Engineer: The target is a SprT-like domain-containing protein from Marinomonas, possibly just one domain of it: MFDCMNTNTSIDLEILELQHQVELCFELAETFFNHKFQPSHCNFKQKGRAAGTAHLQKNELRFNHFMYQQDPVEFLNTVVPHEVAHIIVYQIYGTSVRPHGKEWQAVMKKVYQLSPNRTHTFDLPPTKNSYLYACTCRQHEFTKRRHSRAQKGVEYICKQCHSCLTFIKDMHQTESATSNDM

The starting binder is a 124-residue nanobody: QVQLVESGGGLVQPGGSLRLSCAASGFTFNYYGMNWVRQPPGKGLEWVSAITRSGFYTYYADSVEGRFTIIRDNDKKMVYLQMTSLKTEDTAVYYCARVDFSGGRRRSRSSDPEGQGTQVTVSS

Predicted complex (target, then binder):
Amino acid sequence: MFDCMNTNTSIDLEILELQHQVELCFELAETFFNHKFQPSHCNFKQKGRAAGTAHLQKNELRFNHFMYQQDPVEFLNTVVPHEVAHIIVYQIYGTSVRPHGKEWQAVMKKVYQLSPNRTHTFDLPPTKNSYLYACTCRQHEFTKRRHSRAQKGVEYICKQCHSCLTFIKDMHQTESATSNDM
Amino acid sequence: QVQLVESGGGLVQPGGSLRLSCAASGFTFNYYGMNWVRQPPGKGLEWVSAITRSGFYTYYADSVEGRFTIIRDNDKKMVYLQMTSLKTEDTAVYYCARVDFSGGRRRSRSSDPEGQGTQVTVSS
């Protein structure tokens, strides 16, 4: 708790932390490519459903403050390298390559040691097939739609054993967060 | 062991200039952002300026923006504060401090001094 004229605010400190992570990501890329980059300036201007965006010609990274606050460590380790990789690819290869193409995937894997399929949410959402049903011979995973219809009385029959499918359990599985598809 | 040694303070007249230095040792200097903080007579610590680990981006309190410039030299492990157009209200002990994001236990410790500081006195 500090005097308002003499103290850092929480958002100012969060920007400084974010900018430091951005600079680390650029330093790793400089070593890998033997190439000097100007690090991007970052801010919390990103709104909506995307975790971040890379503004290539402005050398600017916009990050979602709401999502950062959910898990700052995960955000710094995944979202930041994801967006920096777009800047790196732009500055090395220009606009002739696809945004999430093989060049971007290589930067993610080789420079940042990250899976290129990692997503930007901070909890894994449930799987689409969240409901387990069984017949006498095997188990079946139902979507929410099929489960809802079964609860309303629709009968599902296994094509192999011809037994009725019965509900076993609601399977909550966490999956990787939706990536920003840029 | 971490050491931050501030120097370059002194007595100057209003409108004058000073350049403060901070020599760092005992840690990996270029892993940290750096701050200047100050303690005016009889008052608590007050944040002045920050610089990112590469030195590419700088930040200033409103009261010093346009008059003070923070600079770092990662090869020499030095942070500087170039002060111009000094005012009597700039009188304080000045400290450099690391920006610490590690630990996860609390917010940045940008206001926690680690050295003895250097006195700046602005008086006619």

How does it sit?

Analyst: It has no reliable placement on the target. Nothing here is assayed; all structures and effects on binding are model predictions. Numbering runs sequentially along each chain, not by an antibody scheme. Each variant is compared with the parent sequence, meaning the best design so far.

Engineer: Where does F56R, in the binder's CDR2 loop, stand against the parent sequence?

Analyst: Behind it in predicted binding. An aromatic ring gives way to a positive charge, but neither design docks convincingly, so contacts can't explain the drop.

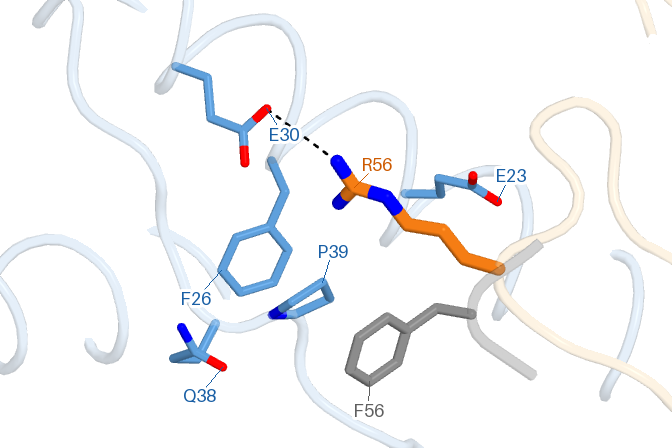
F56R near target E23, Q38 and P39, with the old side chain gray, the new one orange and target residues blue. Each close-up shows one of several predicted models, with close polar atoms joined by dashes; the text counts only contacts that most of the models share.

Engineer: Give me a call on neighbouring Y57S: keep, cut or indifferent?

Analyst: Indifferent; predicted binding is about flat. The small serine rests against target Q19, but the tyrosine has no dependable placement for comparison. Y57 stays.

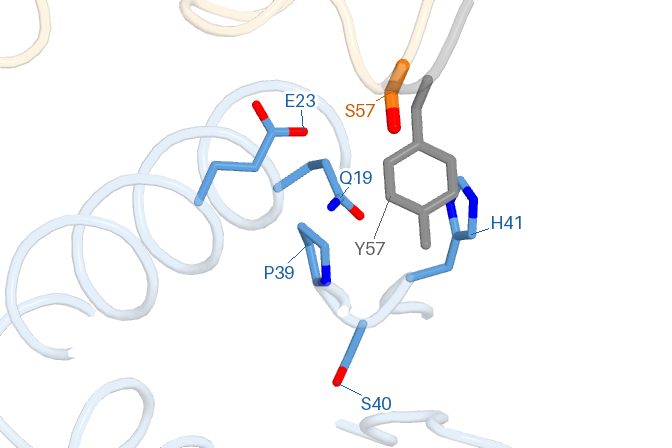
Y57S with target Q19, P39, S40 and H41.

Engineer: Say whether S54R, also in CDR2, raises binding.

Analyst: It does, by a large predicted margin, and joins the parent sequence. The binder now settles, with R54 lying against target E27 and forming salt bridges to E27 and E30. Reaching this acidic helix face apparently outweighs the like charge of nearby target K36.

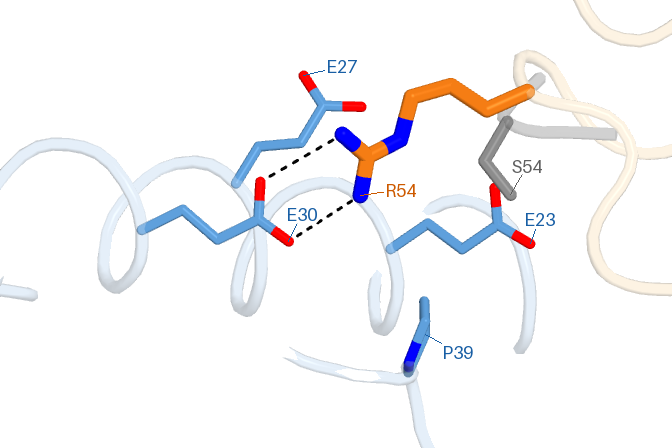
S54R with target E23, E27 and E30.

Engineer: Where does S111L, late in CDR3, stand?

Analyst: Ahead in predicted binding, so it carries forward. Neither serine nor the more hydrophobic leucine holds a consistent target contact here, which leaves the gain unexplained.

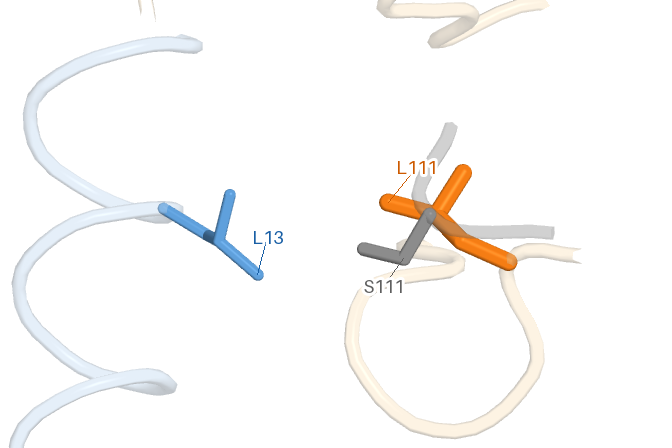
S111L with target L13.

Engineer: Keep or cut R54S, which restores serine while retaining L111?

Analyst: Cut; modelled binding worsens. The salt bridges to target E27 and E30 go, and serine hydrogen-bonds to target E23 instead. The binder shifts, and its Y59 leaves target Q19. Those hydrogen bonds seem an incomplete replacement for charge pairing.

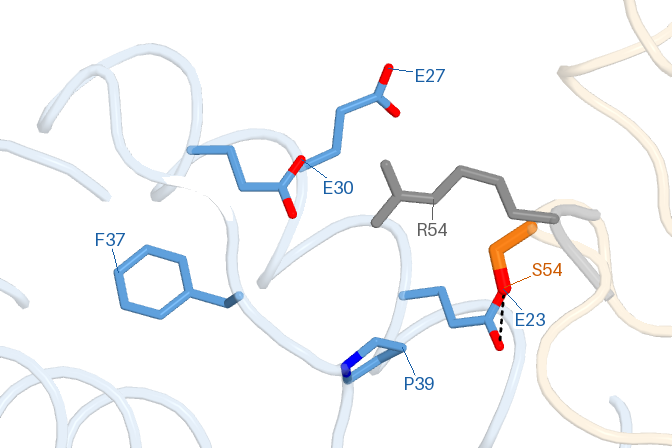
R54S with target E23, E27 and E30.

Engineer: Does R54A raise binding?

Analyst: It doesn't; predicted binding falls sharply. Alanine can't pair with target E27 and E30, and no clear docking remains. It also lacks serine's hydroxyl, which may explain the steeper fall.

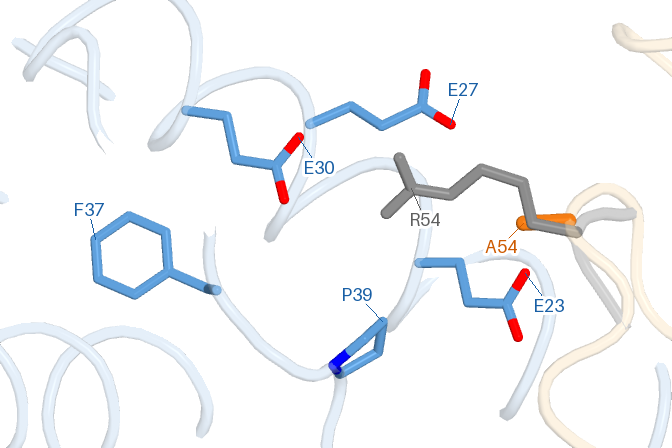
R54A with target E23, E27 and E30.

Engineer: How does R53N, one position earlier, compare with the parent sequence?

Analyst: Far behind, as modelled. Arginine lies against target H20 and forms a salt bridge with E27, whereas asparagine only grazes target E23 and E27. It probably lacks the necessary reach and charge.

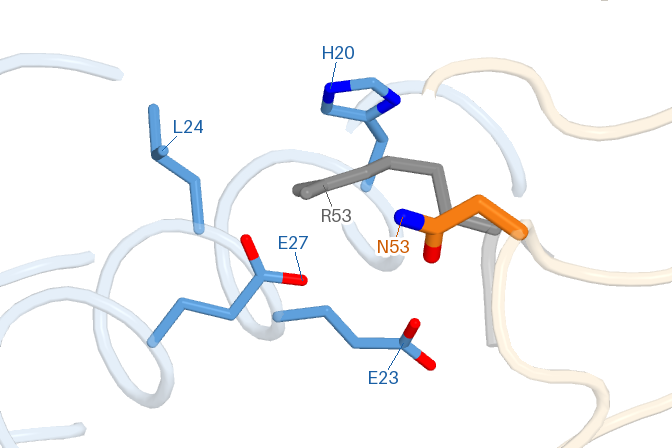
R53N with target H20, E23 and E27.

Engineer: What's the call on F56R in the current parent sequence?

Analyst: Cut; expected binding is far worse. Phenylalanine rests on Q38 and P39 in a target loop, and with arginine the placement becomes uncertain. A flat, nonpolar ring seems to suit that surface better than a flexible, charged chain.

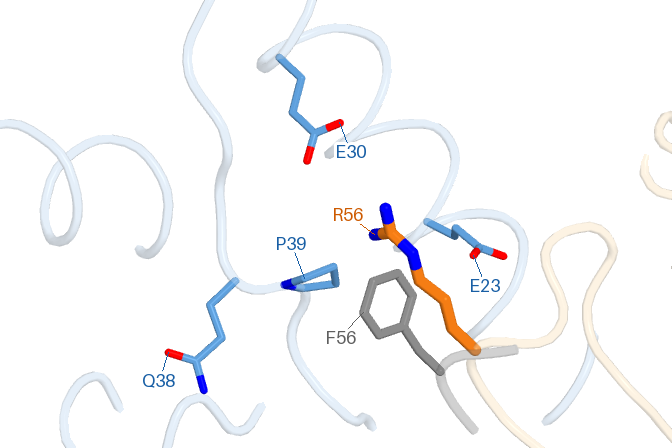
F56R with target Q38 and P39.

Engineer: Say whether Y57R raises binding.

Analyst: It doesn't; it greatly lowers predicted binding. Tyrosine fits against target Q19, P39, S40 and H41, hydrogen-bonding to the backbone of P39 and H41. The arginine variant finds no settled position. Ring and hydroxyl probably both matter, and serine may be neutral in the starting design because there is no stable interface to lose.

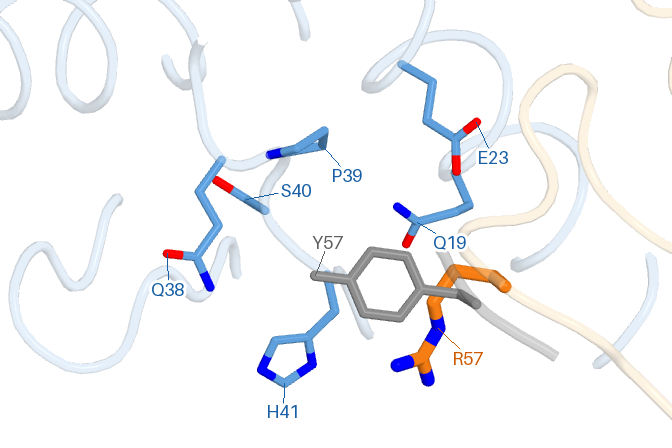
Y57R with target Q19, P39, S40 and H41.

Engineer: Where does A50V, at the base of CDR2, stand?

Analyst: About level in predicted binding, so A50 stays. Either side chain touches target L16, but the binder moves. Its T52 trades target E23 for H20, and its R53 gains backbone hydrogen bonds with both. Meanwhile binder R54 loses its bridge to target E27, and binder F56 leaves target Q38. The changes plausibly cancel.

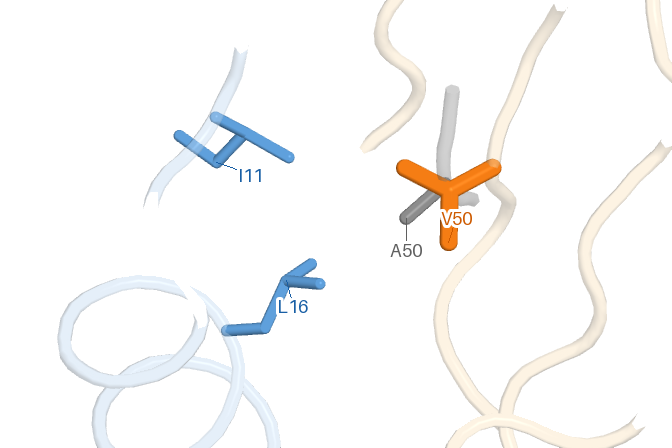
A50V with target I11 and L16.

Engineer: Keep, cut or indifferent on R54L?

Analyst: Cut; computed binding drops steeply. The bridges to target E27 and E30 vanish, along with any reliable docking. With serine and alanine also behind, this suggests the position needs a long, positive side chain, which hydrophobic bulk can't replace.

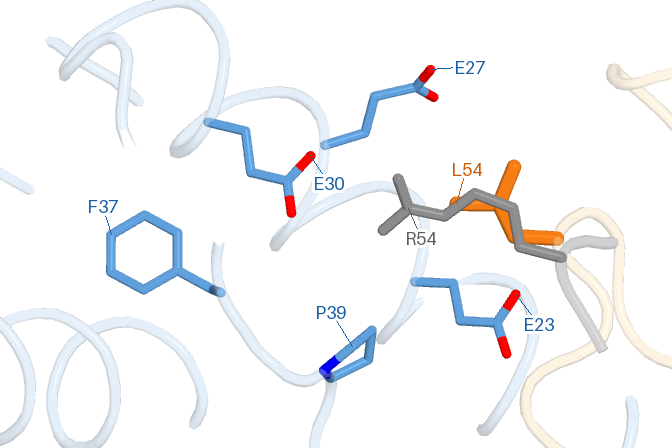
R54L with target E23, E27 and E30.

Engineer: Does R53W raise binding?

Analyst: No, it lowers it in the prediction. Tryptophan spreads over target H20, E23, L24 and E27 and hydrogen-bonds to H20's side chain and backbone, while binder F56 gains contact with target E23. However, binder positions 53 and 54 both lose their salt bridges to target E27, which apparently costs more than the packing returns.

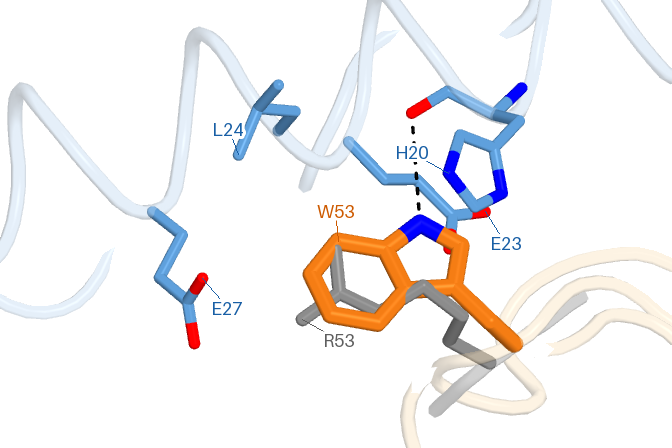
R53W with target H20, E23, L24 and E27.

Engineer: Where does R106W, in CDR3, stand?

Analyst: Behind the parent sequence in predicted binding. Arginine has no lasting target contact, while tryptophan leans on target L13 and E14, so contacts don't explain the loss. Removing positive charge near an acidic surface is one possible cause.

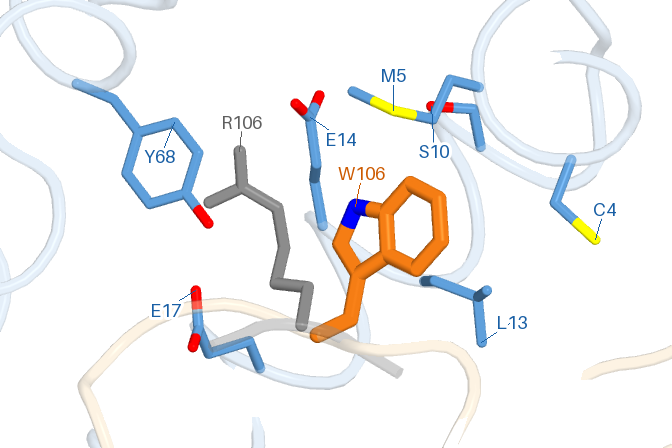
R106W with target L13, E14 and E17.

Engineer: Give me a call on F101T, earlier in that loop.

Analyst: Indifferent; modelled binding is roughly flat, and F101 stays. The ring covers target L16, E17 and H20, while threonine retains only H20. The binder repositions, perhaps compensating through new hydrogen bonds from its Y59 to target H41 and from its G103 backbone to target E17.

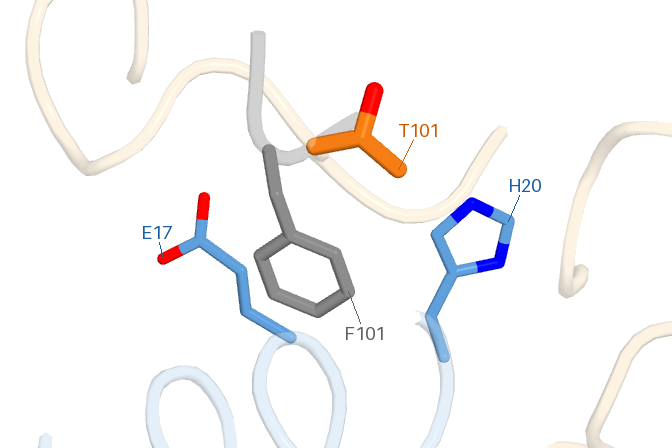
F101T with target E17 and H20, the old binder laid onto the new pose.

Engineer: Say whether G33V, in CDR1, raises binding.

Analyst: It does, greatly, in the prediction, and joins the parent sequence. Glycine makes no persistent contact and valine merely brushes target H20, but the binder shifts and its R105 comes to rest on target P72. So little direct contact hardly explains the gain; valine may restrict a flexible loop to a favorable shape.

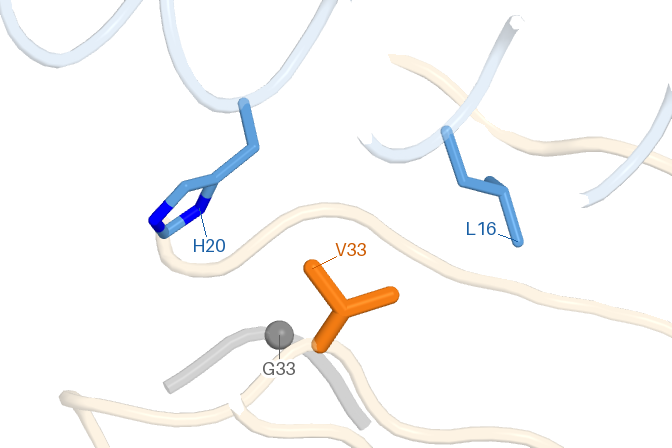
G33V with target L16 and H20.

Engineer: Where does F101R stand against that parent sequence?

Analyst: Far behind in expected binding. The ring's contact with target L16, E17 and H20 gives way to a faint touch on H20 and L24. The binder moves, and its R105 leaves target P72. Given threonine's earlier tolerance, this spot may accept a small neutral residue more readily than a long charged one.

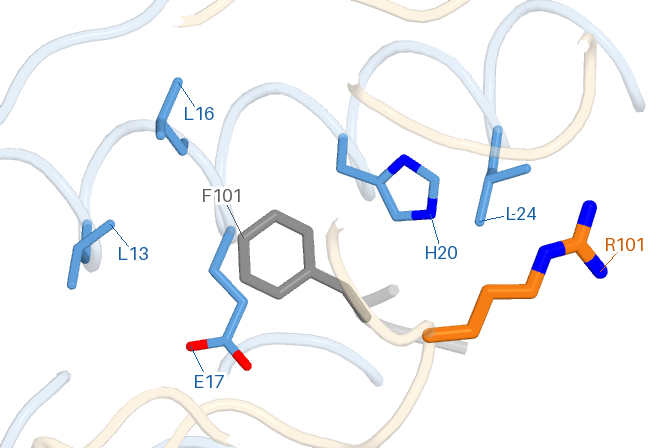
F101R with target L16, E17, H20 and L24.

Engineer: Keep, cut or indifferent on R105Y, in mid-CDR3?

Analyst: Indifferent; predicted binding hardly moves, so R105 stays. Arginine forms a salt bridge with target E17 and touches P72, while tyrosine holds no regular contact. The contacts don't explain why that loss is tolerated.

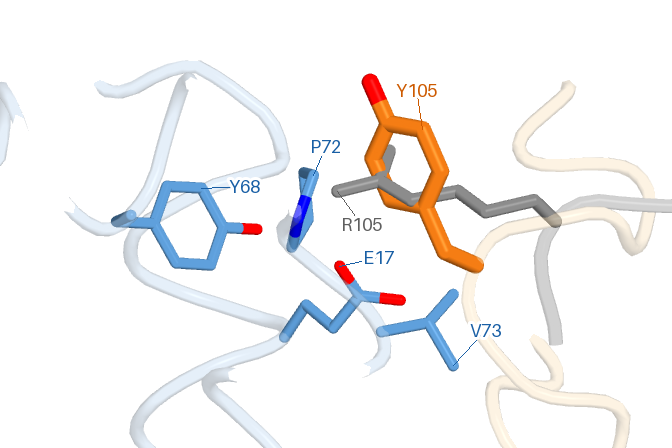
R105Y with target E17, Y68 and P72.

Engineer: Which design is best overall?

Analyst: G33V/S54R/S111L, with a confidently modelled interface and predicted binding far above the start: QVQLVESGGGLVQPGGSLRLSCAASGFTFNYYVMNWVRQPPGKGLEWVSAITRRGFYTYYADSVEGRFTIIRDNDKKMVYLQMTSLKTEDTAVYYCARVDFSGGRRRSRSLDPEGQGTQVTVSS

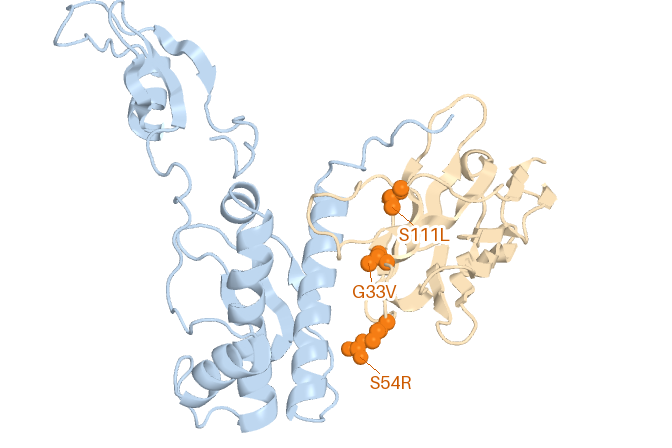
The whole final complex, with the target pale blue, the binder pale orange and side chains that differ from the start as orange spheres.

Engineer: So what does this target want from a binder?

Analyst: The predictions favor long, positive side chains facing its acidic helix: binder R53 pairs with target E27, and binder R54 with target E27 and E30. Alongside, binder T52 hydrogen-bonds to target E23. They also favor aromatics at binder 56 and 57 against the target loop from Q38 to H41, with tyrosine bonding to its backbone.

Nonpolar contacts complete the interface. In the final design, binder A50, Y59 and F101 meet target L16, and binder L45 and L111 meet target M5. Valine is favored over glycine at binder 33, perhaps for loop shape, while the salt bridge from binder R105 looks dispensable.

The predictions argue against replacing the binder's arginines at 53 and 54, placing arginine at 56, 57 or 101, or adding tryptophan at 53 or 106. Positive charge appears to help only in particular places, and a substitution that adds contact can still lower predicted binding.